The target was an HxlR family transcriptional regulator from Eubacteriales.

Target sequence: MLTLEEFREGIKTADPGKDCPVAKTLELLGGKWTSRVIFELQRRDAVRFGELKRSLADTTNTMLSSTLKRLEEAGIVERRQYEEMPVRVEYSLTEAGREMLPVFYEMAKWGSRYFGIELE

Starting minibinder sequence: SFEELMEKLDEFKRLLKEYMSAPEEEREELAKKMYKVLQQIKKLAAPYAKKDKEVDEALYFVEAAEELGDVEKEAKKLEKAVKKAYEKEQQ

Backbone model:
């Protein structure tokens, strides 16, 4: 893994036309509800759509479903369905999704200092 | 095809009514039948869902509904949305 100094050095010589892992990550996290969904699924596994929507207040069916579809397609969220009626559908983070927690932690530390918001 | 999709949606709605009135011991088998029909509906509706967000959303929520009444409501929405999308293609 690169050290911070090695990363800083790479920035000086970065090819603007080459894929950047930070840029790709920001594209993945784009969208109004993306980080909120990932945070809610960090709290527990096997969450149903209605539970998630209630936790997120103010989101819509359209916004939440499109966010979940995009995260599923990206391999961040797993959607499980069971042979029941009504069909039981549950959402969880994949291993890749859970591995984002350290990234959010660093973002939270920076944002806490910058915006003056206490971490709890 | 459109005709095949309409037949499967009719079958699903019929099975749902049967499920709602069935004795408990028959419900597990009916649920398996309904699930299978629903997977066939997903496959048949996929071309419409690619082109039409209303179809796509209704298809999604037939499976995400938590109550039988909501399953019925979403299935009716899906049928209506597919008919509208089909009519647009005929133009």
């Amino acid at each position: 893994m690169l050290t911070l100094e090695e990363f800083r050095e790479g920035i000086k010589t970065a090819d603007p036309g080459k894929d950047c892992p930070v840029a790709k990550t920001l594209e993945l996290l784009g969208g109004k509800w993306t980080s909120r969904v990932i945070f809610e699924l960090q709290r527990r596994d096997a969450v149903r759509f209605g539970e998630l929507k209630r936790s997120l207040a103010d989101t819509t069916n359209t916004m939440l479903s499109s966010t979940l579809k995009r995260l599923e397609e990206a391999g961040i969220v797993e959607r499980r369905q069971y042979e029941e009626m009504p069909v039981r559908v549950e959402y969880s983070l994949t291993e890749a999704g859970r591995e984002m927690l350290p990234v959010f932690y660093e973002m939270a530390k920076w944002g806490s200092r910058y915006f003056g918001i206490e971490l709890e | 095809s459109f005709e095949e999709l309409m037949e499967k949606l009719d079958e699903f709605k019929r099975l749902l009514k049967e499920y709602m009135s069935a004795p408990e011991e028959e419900r597990e088998e009916l649920a398996k039948k309904m699930y299978k029909v629903l997977q066939q509906i997903k496959k048949l509706a996929a071309p419409y869902a690619k082109k039409d967000k209303e179809v796509d959303e209704a298809l999604y929520f037939v499976e995400a509904a938590e109550e039988l009444g909501d399953v019925e409501k979403e299935a009716k929405k899906l049928e209506k949305a597919v008919k509208k999308a089909y009519e647009k293609e005929q133009q």

All structures and binding effects described here were computed, and experiments might show something different.

The first mutant had glycine in place of the binder's Asp56 and phenylalanine in place of Glu66. Asp56 had formed a salt bridge with the target's Lys69, and Glu66 had paired with and rested against its Arg48. Predicted binding was much weaker, and the starting design remained the running best. No reliable bound arrangement emerged. Losing both charge pairs may have mattered, as may putting flexible glycine in helix 3, but the effects could not be separated.

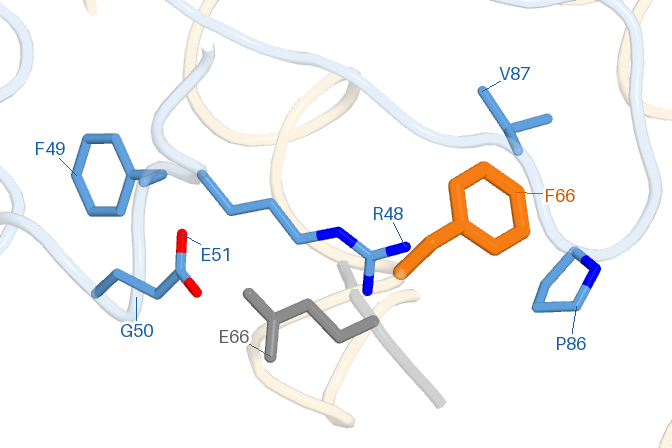
Phenylalanine in place of Glu66 near the target's Arg48, Phe49 and Pro86, with the old side chain gray, the new one orange and target residues blue. Only one of the repeated predictions is pictured each time, with dashes for its possible hydrogen bonds; the description keeps to bonds found in a majority of the models.

Valine went in place of Ala64, a helix 3 residue that only grazed the target's Phe49. Predicted binding became stronger, and this mutant became the running best. The valine packed against both Phe49 and Val89 of the target. Its branched side chain probably filled nonpolar space that alanine's methyl group had left open.

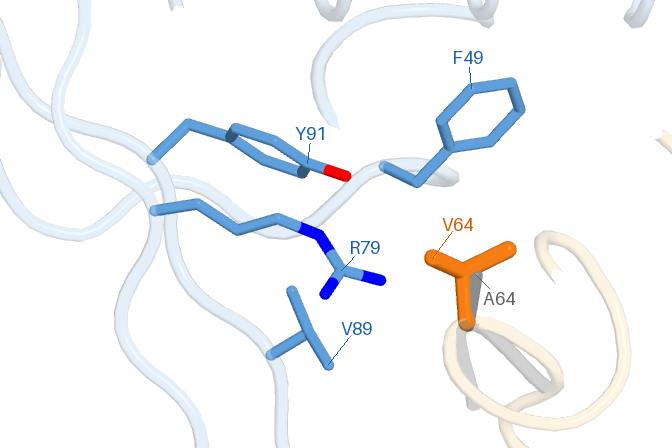
Valine in place of Ala64, with the target's Phe49, Arg79, Val89 and Tyr91.

The next mutant had serine in place of Glu67, a loop residue that brushed the target's Pro86, and methionine in place of Leu68, which lay in helix 4 against the target's Met85 and Pro86. Together they strengthened predicted binding, and both were carried forward. Each new residue kept its predecessor's contacts, but others shifted. The binder's Val71 reached Met85 and its Glu66 traded Arg48 for a salt bridge with Arg54, while Tyr19 lost its hydrogen bond to the Met85 backbone and Val64 left Val89. The target's loop may have settled more comfortably, though neither replacement could be credited alone.

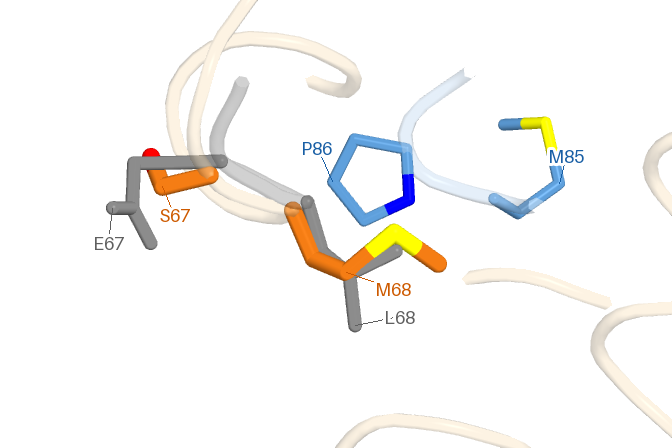
Methionine in place of Leu68 and serine in place of Glu67, beside the target's Met85 and Pro86.

Histidine was tried in place of Glu63, which in the running best made a salt bridge from helix 3 to the target's Arg79 and a hydrogen bond to its Gln81. The model predicted stronger binding, so the histidine was kept. It gave up both polar contacts and packed on the target's Val87. Meanwhile the binder's Leu38 reached Met85, and Gln39 hydrogen-bonded to Gln81. A compact, largely neutral ring apparently let the surfaces fit well enough to outweigh a lost salt bridge.

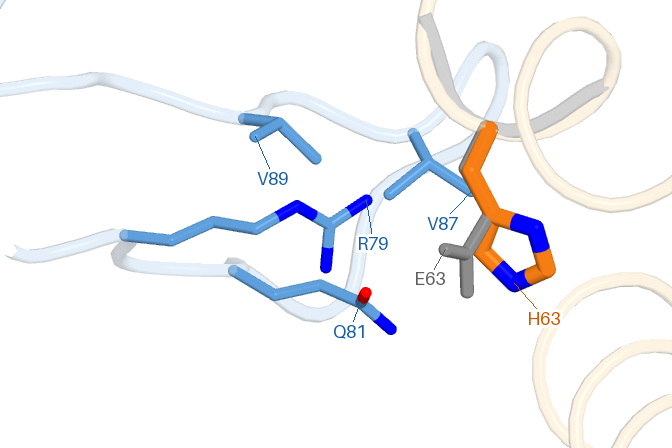
Histidine in place of Glu63, with the target's Arg79, Gln81, Val87 and Val89.

Tyrosine was then put in place of both Phe12, which leaned on the target's Met85 from helix 1, and Met68, which touched Met85 and Pro86. Predicted binding weakened sharply, and neither was retained. Tyr68 kept the methionine's contacts, but Tyr12 hardly reached Met85. The binder's Tyr35 and Leu38 also lost Met85, and His63 lost Val87, despite a few gains elsewhere. The larger, more polar side chains may together have distorted the pocket around Met85.

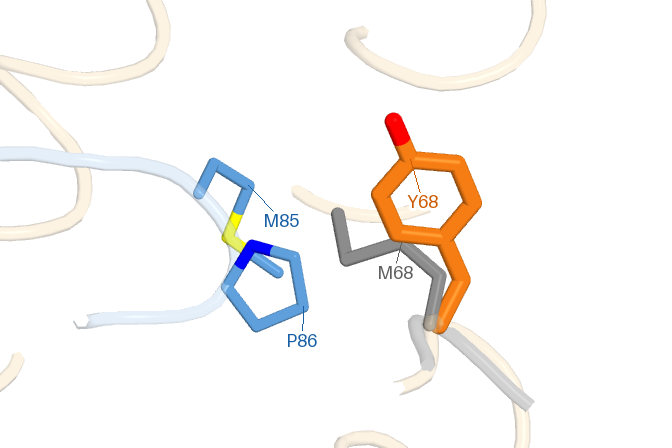
Tyrosine in place of Met68, next to the target's Met85 and Pro86.

Another mutant carried histidine in place of Tyr35 and glutamate in place of Tyr60. From helix 2, Tyr35 had hydrogen-bonded to the target's Gln81 and lain along Tyr82, Glu83, Glu84, Met85 and Val87. From helix 3, Tyr60 had packed on the target's Phe49, Ser65 and Lys69 and hydrogen-bonded to Tyr91. The pair gave far weaker predicted binding and was dropped. His35 kept much of the loop contact and bonded to the Glu84 backbone, but lost Gln81 and Tyr82. Glu60 still bonded to Tyr91 and gained a salt bridge with Arg79, yet lost the ring's packing. The new polar contacts seemed poor compensation for the lost aromatic surface.

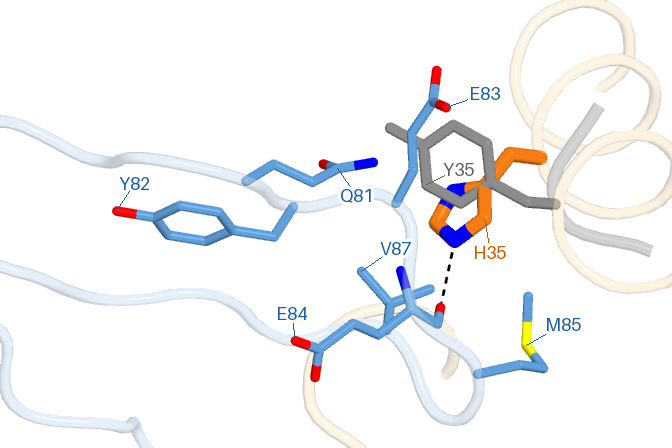
Histidine in place of Tyr35, along the target's Gln81 to Met85 and Val87.

Glutamate in place of Tyr35, the ring spread along the target's loop, was combined with serine in place of Val71, which touched the target's Met85 and Pro86. Predicted binding was much weaker, leaving the running best unchanged. The model could not place this mutant with confidence. A negative charge near the target's Glu83 and Glu84 could have been repelled, and serine offered less nonpolar surface than valine; either might have contributed.

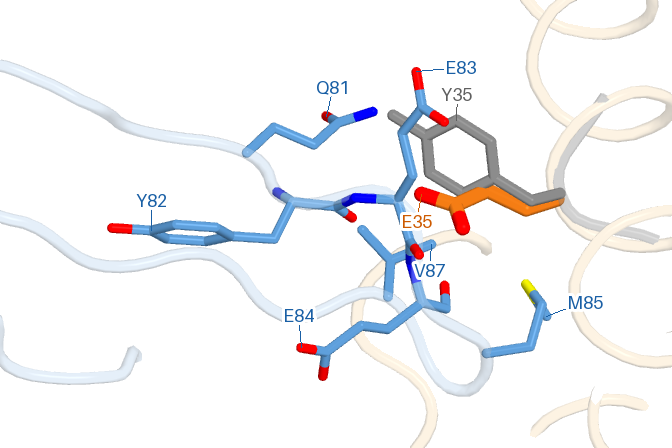
Glutamate in place of Tyr35, overlaid on the running best's pose, with the target's Gln81 to Met85 and Val87.

Arginine alone went in place of Tyr35, whose contacts ran from the target's Gln81 to Val87. A large loss in predicted binding followed, and tyrosine stayed. The arginine packed on the target's Glu83 and formed a salt bridge with it, but made none of the other contacts. The binder's Leu38 and Val71 lost Met85, although Ala31 gained it, and Gln39 lost Gln81. Matching the loop's charge was apparently worth less than a broad ring that supported the neighboring contacts.

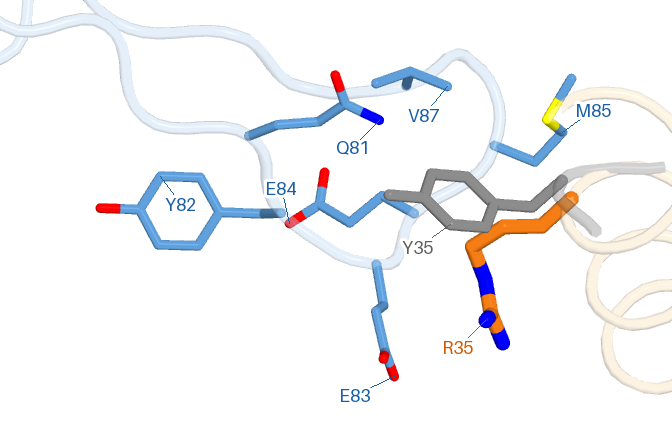
Arginine in place of Tyr35, with the target's Gln81, Tyr82, Glu83, Glu84, Met85 and Val87.

The following mutant had phenylalanine in place of Tyr60, the hydrogen-bond partner of the target's Tyr91, and asparagine in place of Glu66, the salt-bridge partner of its Arg54. Predicted binding was about the same, so the running best stood. Phe60 still packed on the target's Phe49, Ser65 and Lys69, while Asn66 only skimmed Arg48 and Pro86. Both polar contacts had gone, suggesting that neither contributed much, unless opposing effects had canceled.

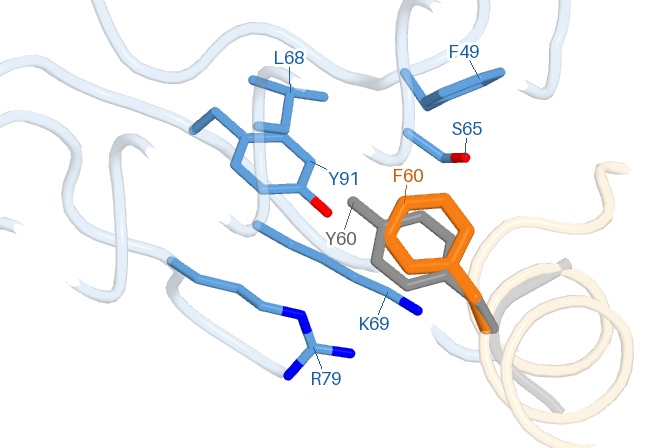
Phenylalanine in place of Tyr60, among the target's Phe49, Ser65, Lys69 and Tyr91.

Leucine in place of Phe12, which touched the target's Met85, came with tryptophan in place of Tyr60, which sat against its Phe49, Ser65 and Lys69. Predicted binding was weaker, and both were set aside. Leu12 made no lasting contact with the target. Trp60 kept the packing and rested on Tyr91 without the hydrogen bond, while the binder's Glu57 stopped packing on Thr62. Leucine may have been too short, or tryptophan bulky enough to nudge helix 3.

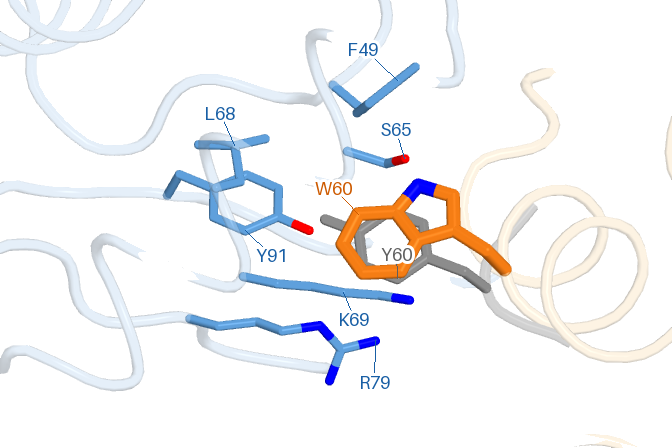
Tryptophan in place of Tyr60, among the target's Phe49, Ser65, Lys69 and Tyr91.

Lysine was put in place of Tyr60 and arginine in place of His63, exchanging the rings that lay on the target's Phe49 and Val87, respectively. This made predicted binding far weaker, and the mutant was not pursued. No dependable model of the complex was obtained. Two new positive charges near the target's Lys69 and Arg79 were a plausible cause, along with the loss of ring packing.

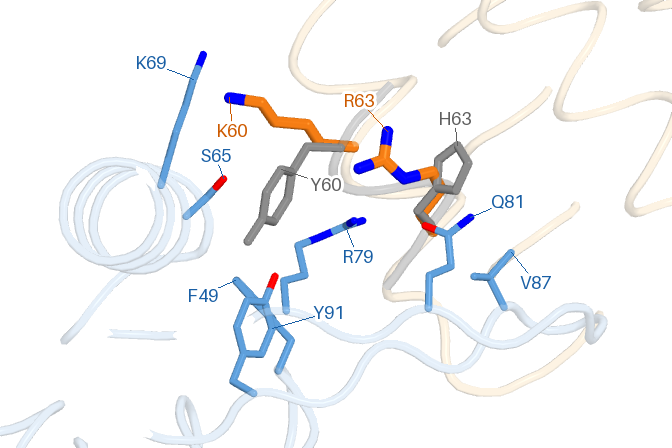
Lysine in place of Tyr60 and arginine in place of His63, with the target's Phe49, Lys69, Arg79 and Val87.

Phenylalanine went in place of both Met34, which met the target's Met85 from helix 2, and His63, which met its Val87. The prediction was for weaker binding, so the running best was kept. Phe34 still touched Met85, whereas Phe63 packed on Gln81 instead of Val87. The binder's Phe12, Tyr35 and Leu38 all lost Met85, though Tyr19 gained it. Extra bulk may have displaced the target's loop, but which ring was responsible remained unclear.

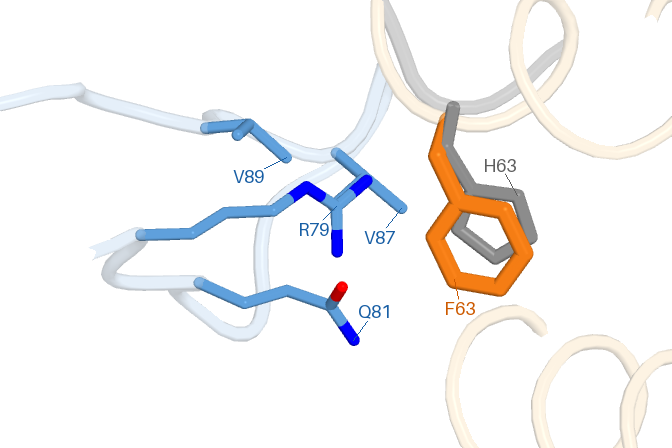
Phenylalanine in place of His63, with the target's Arg79, Gln81, Val87 and Val89.

Phenylalanine in place of Tyr60 was then tested by itself, removing only the hydroxyl that bonded to the target's Tyr91. Predicted binding was essentially unchanged, and tyrosine remained in the running best. The ring kept its packing on the target's Phe49, Ser65 and Lys69, so it probably supplied most of this position's value. The result also implied that the earlier asparagine at binder position 66 had been roughly neutral.

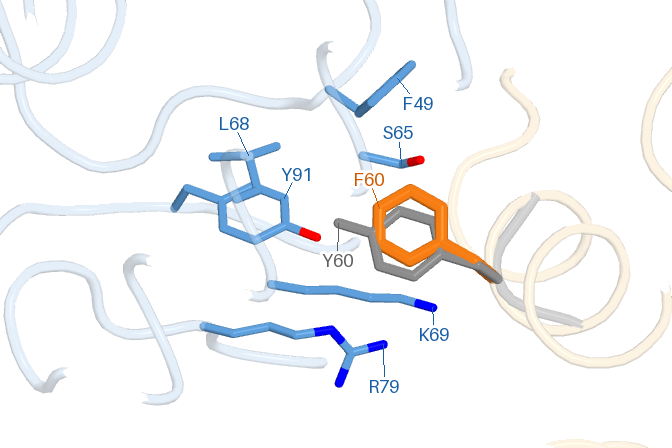
Phenylalanine in place of Tyr60, with the target's Phe49, Ser65, Leu68, Lys69, Arg79 and Tyr91.

Aspartate was tried in place of Glu57, a helix 3 residue that packed on and hydrogen-bonded to the target's Thr62. There was little change in predicted binding, and the replacement was not adopted. The shorter acid left Thr62 and formed a salt bridge with the target's Lys69, apparently trading one interaction for another of similar worth.

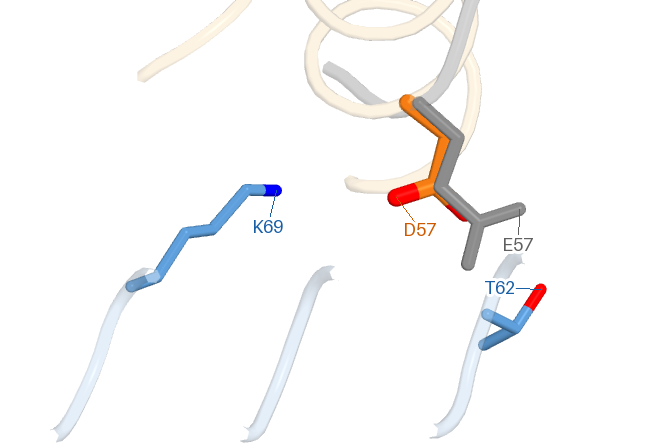
Aspartate in place of Glu57, with the target's Thr62 and Lys69.

One mutant had isoleucine in place of Tyr35, the residue that bonded to the target's Gln81 and covered the adjoining loop. Predicted binding came out weaker, and tyrosine was again retained. Isoleucine touched only the target's Glu83 and Glu84. As with arginine, the binder's Leu38 and Val71 lost Met85, and Gln39 lost Gln81. Hydrophobicity alone seemed insufficient without tyrosine's reach and flat face.

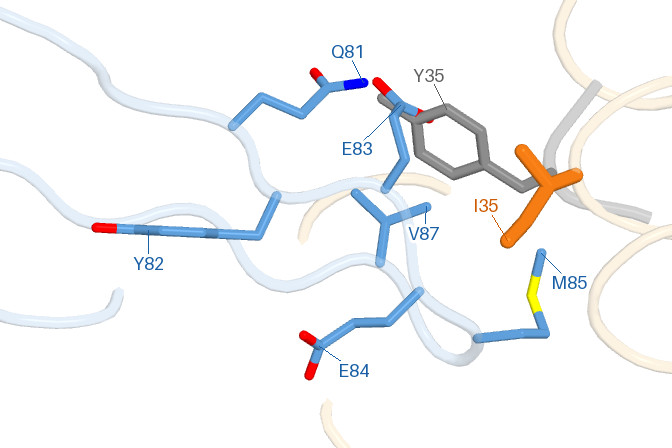
Isoleucine in place of Tyr35, along the target's Gln81 to Met85 and Val87.

Proline went in place of Phe12, the helix 1 contact with the target's Met85. Predicted binding became much weaker, and the running best was unchanged. The mutant had no trustworthy docked position. Proline lacks the backbone hydrogen-bond donor that a helix needs, so it probably disturbed helix 1 as well as removing a wall of the Met85 pocket.

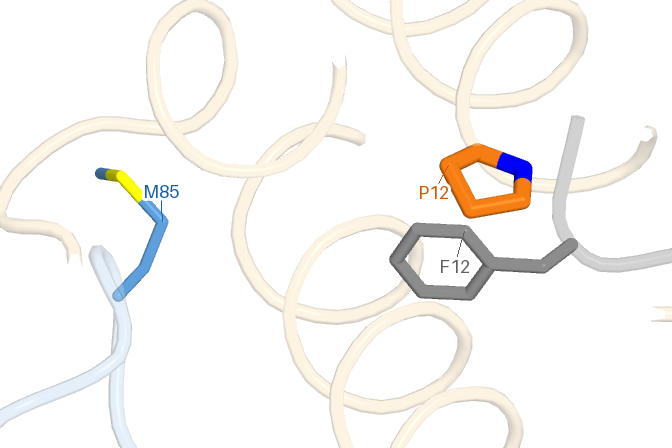
Proline in place of Phe12, near the target's Met85.

Lysine was placed at the position of His63, which packed on the target's Val87. The result was far weaker predicted binding, and histidine stayed. The lysine lost Val87 and brought its positive charge close to the target's Arg79, while the binder's Glu57 stopped packing on Thr62. Repulsion was the likely reason, consistent with the earlier mutant that had arginine here.

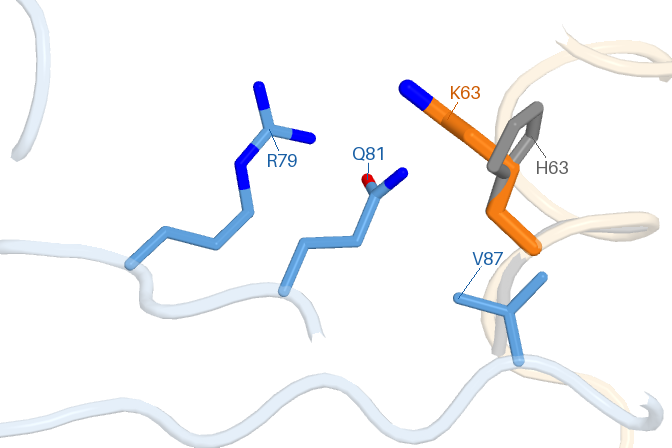
Lysine in place of His63, with the target's Arg79, Gln81 and Val87.

The best design overall had histidine in place of Glu63, valine in place of Ala64, serine in place of Glu67 and methionine in place of Leu68. Its interface was modelled with confidence, and its predicted binding was far stronger than that of the starting design.

Final sequence: SFEELMEKLDEFKRLLKEYMSAPEEEREELAKKMYKVLQQIKKLAAPYAKKDKEVDEALYFVHVAESMGDVEKEAKKLEKAVKKAYEKEQQ

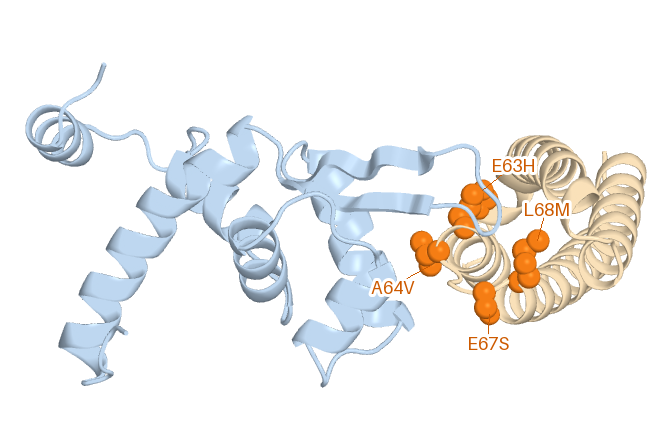
The whole final complex, with the target pale blue, the binder pale orange and the side chains that differ from the start as orange spheres.

For this target, the predictions favored a close, largely nonpolar fit around its Met85 and Pro86, supplied by the binder's Phe12, Met34, Leu38, Met68 and Val71. They favored tyrosine at binder position 35, lying along the target's loop and bonding to Gln81. Against the target's Phe49, they favored valine at binder position 64 and either tyrosine or phenylalanine at 60. At 63, histidine against the target's Val87 did best. Polar contacts were more negotiable: either acid served at binder position 57, and the hydroxyl at 60 and salt bridge at 66 appeared dispensable.

The predictions argued against a positive charge at binder position 63 near the target's Arg79, proline at 12, and giving up Tyr35, even for a salt bridge. With less certainty, because those replacements came in pairs, they also discouraged charged residues at 60 and bulkier rings around the target's Met85.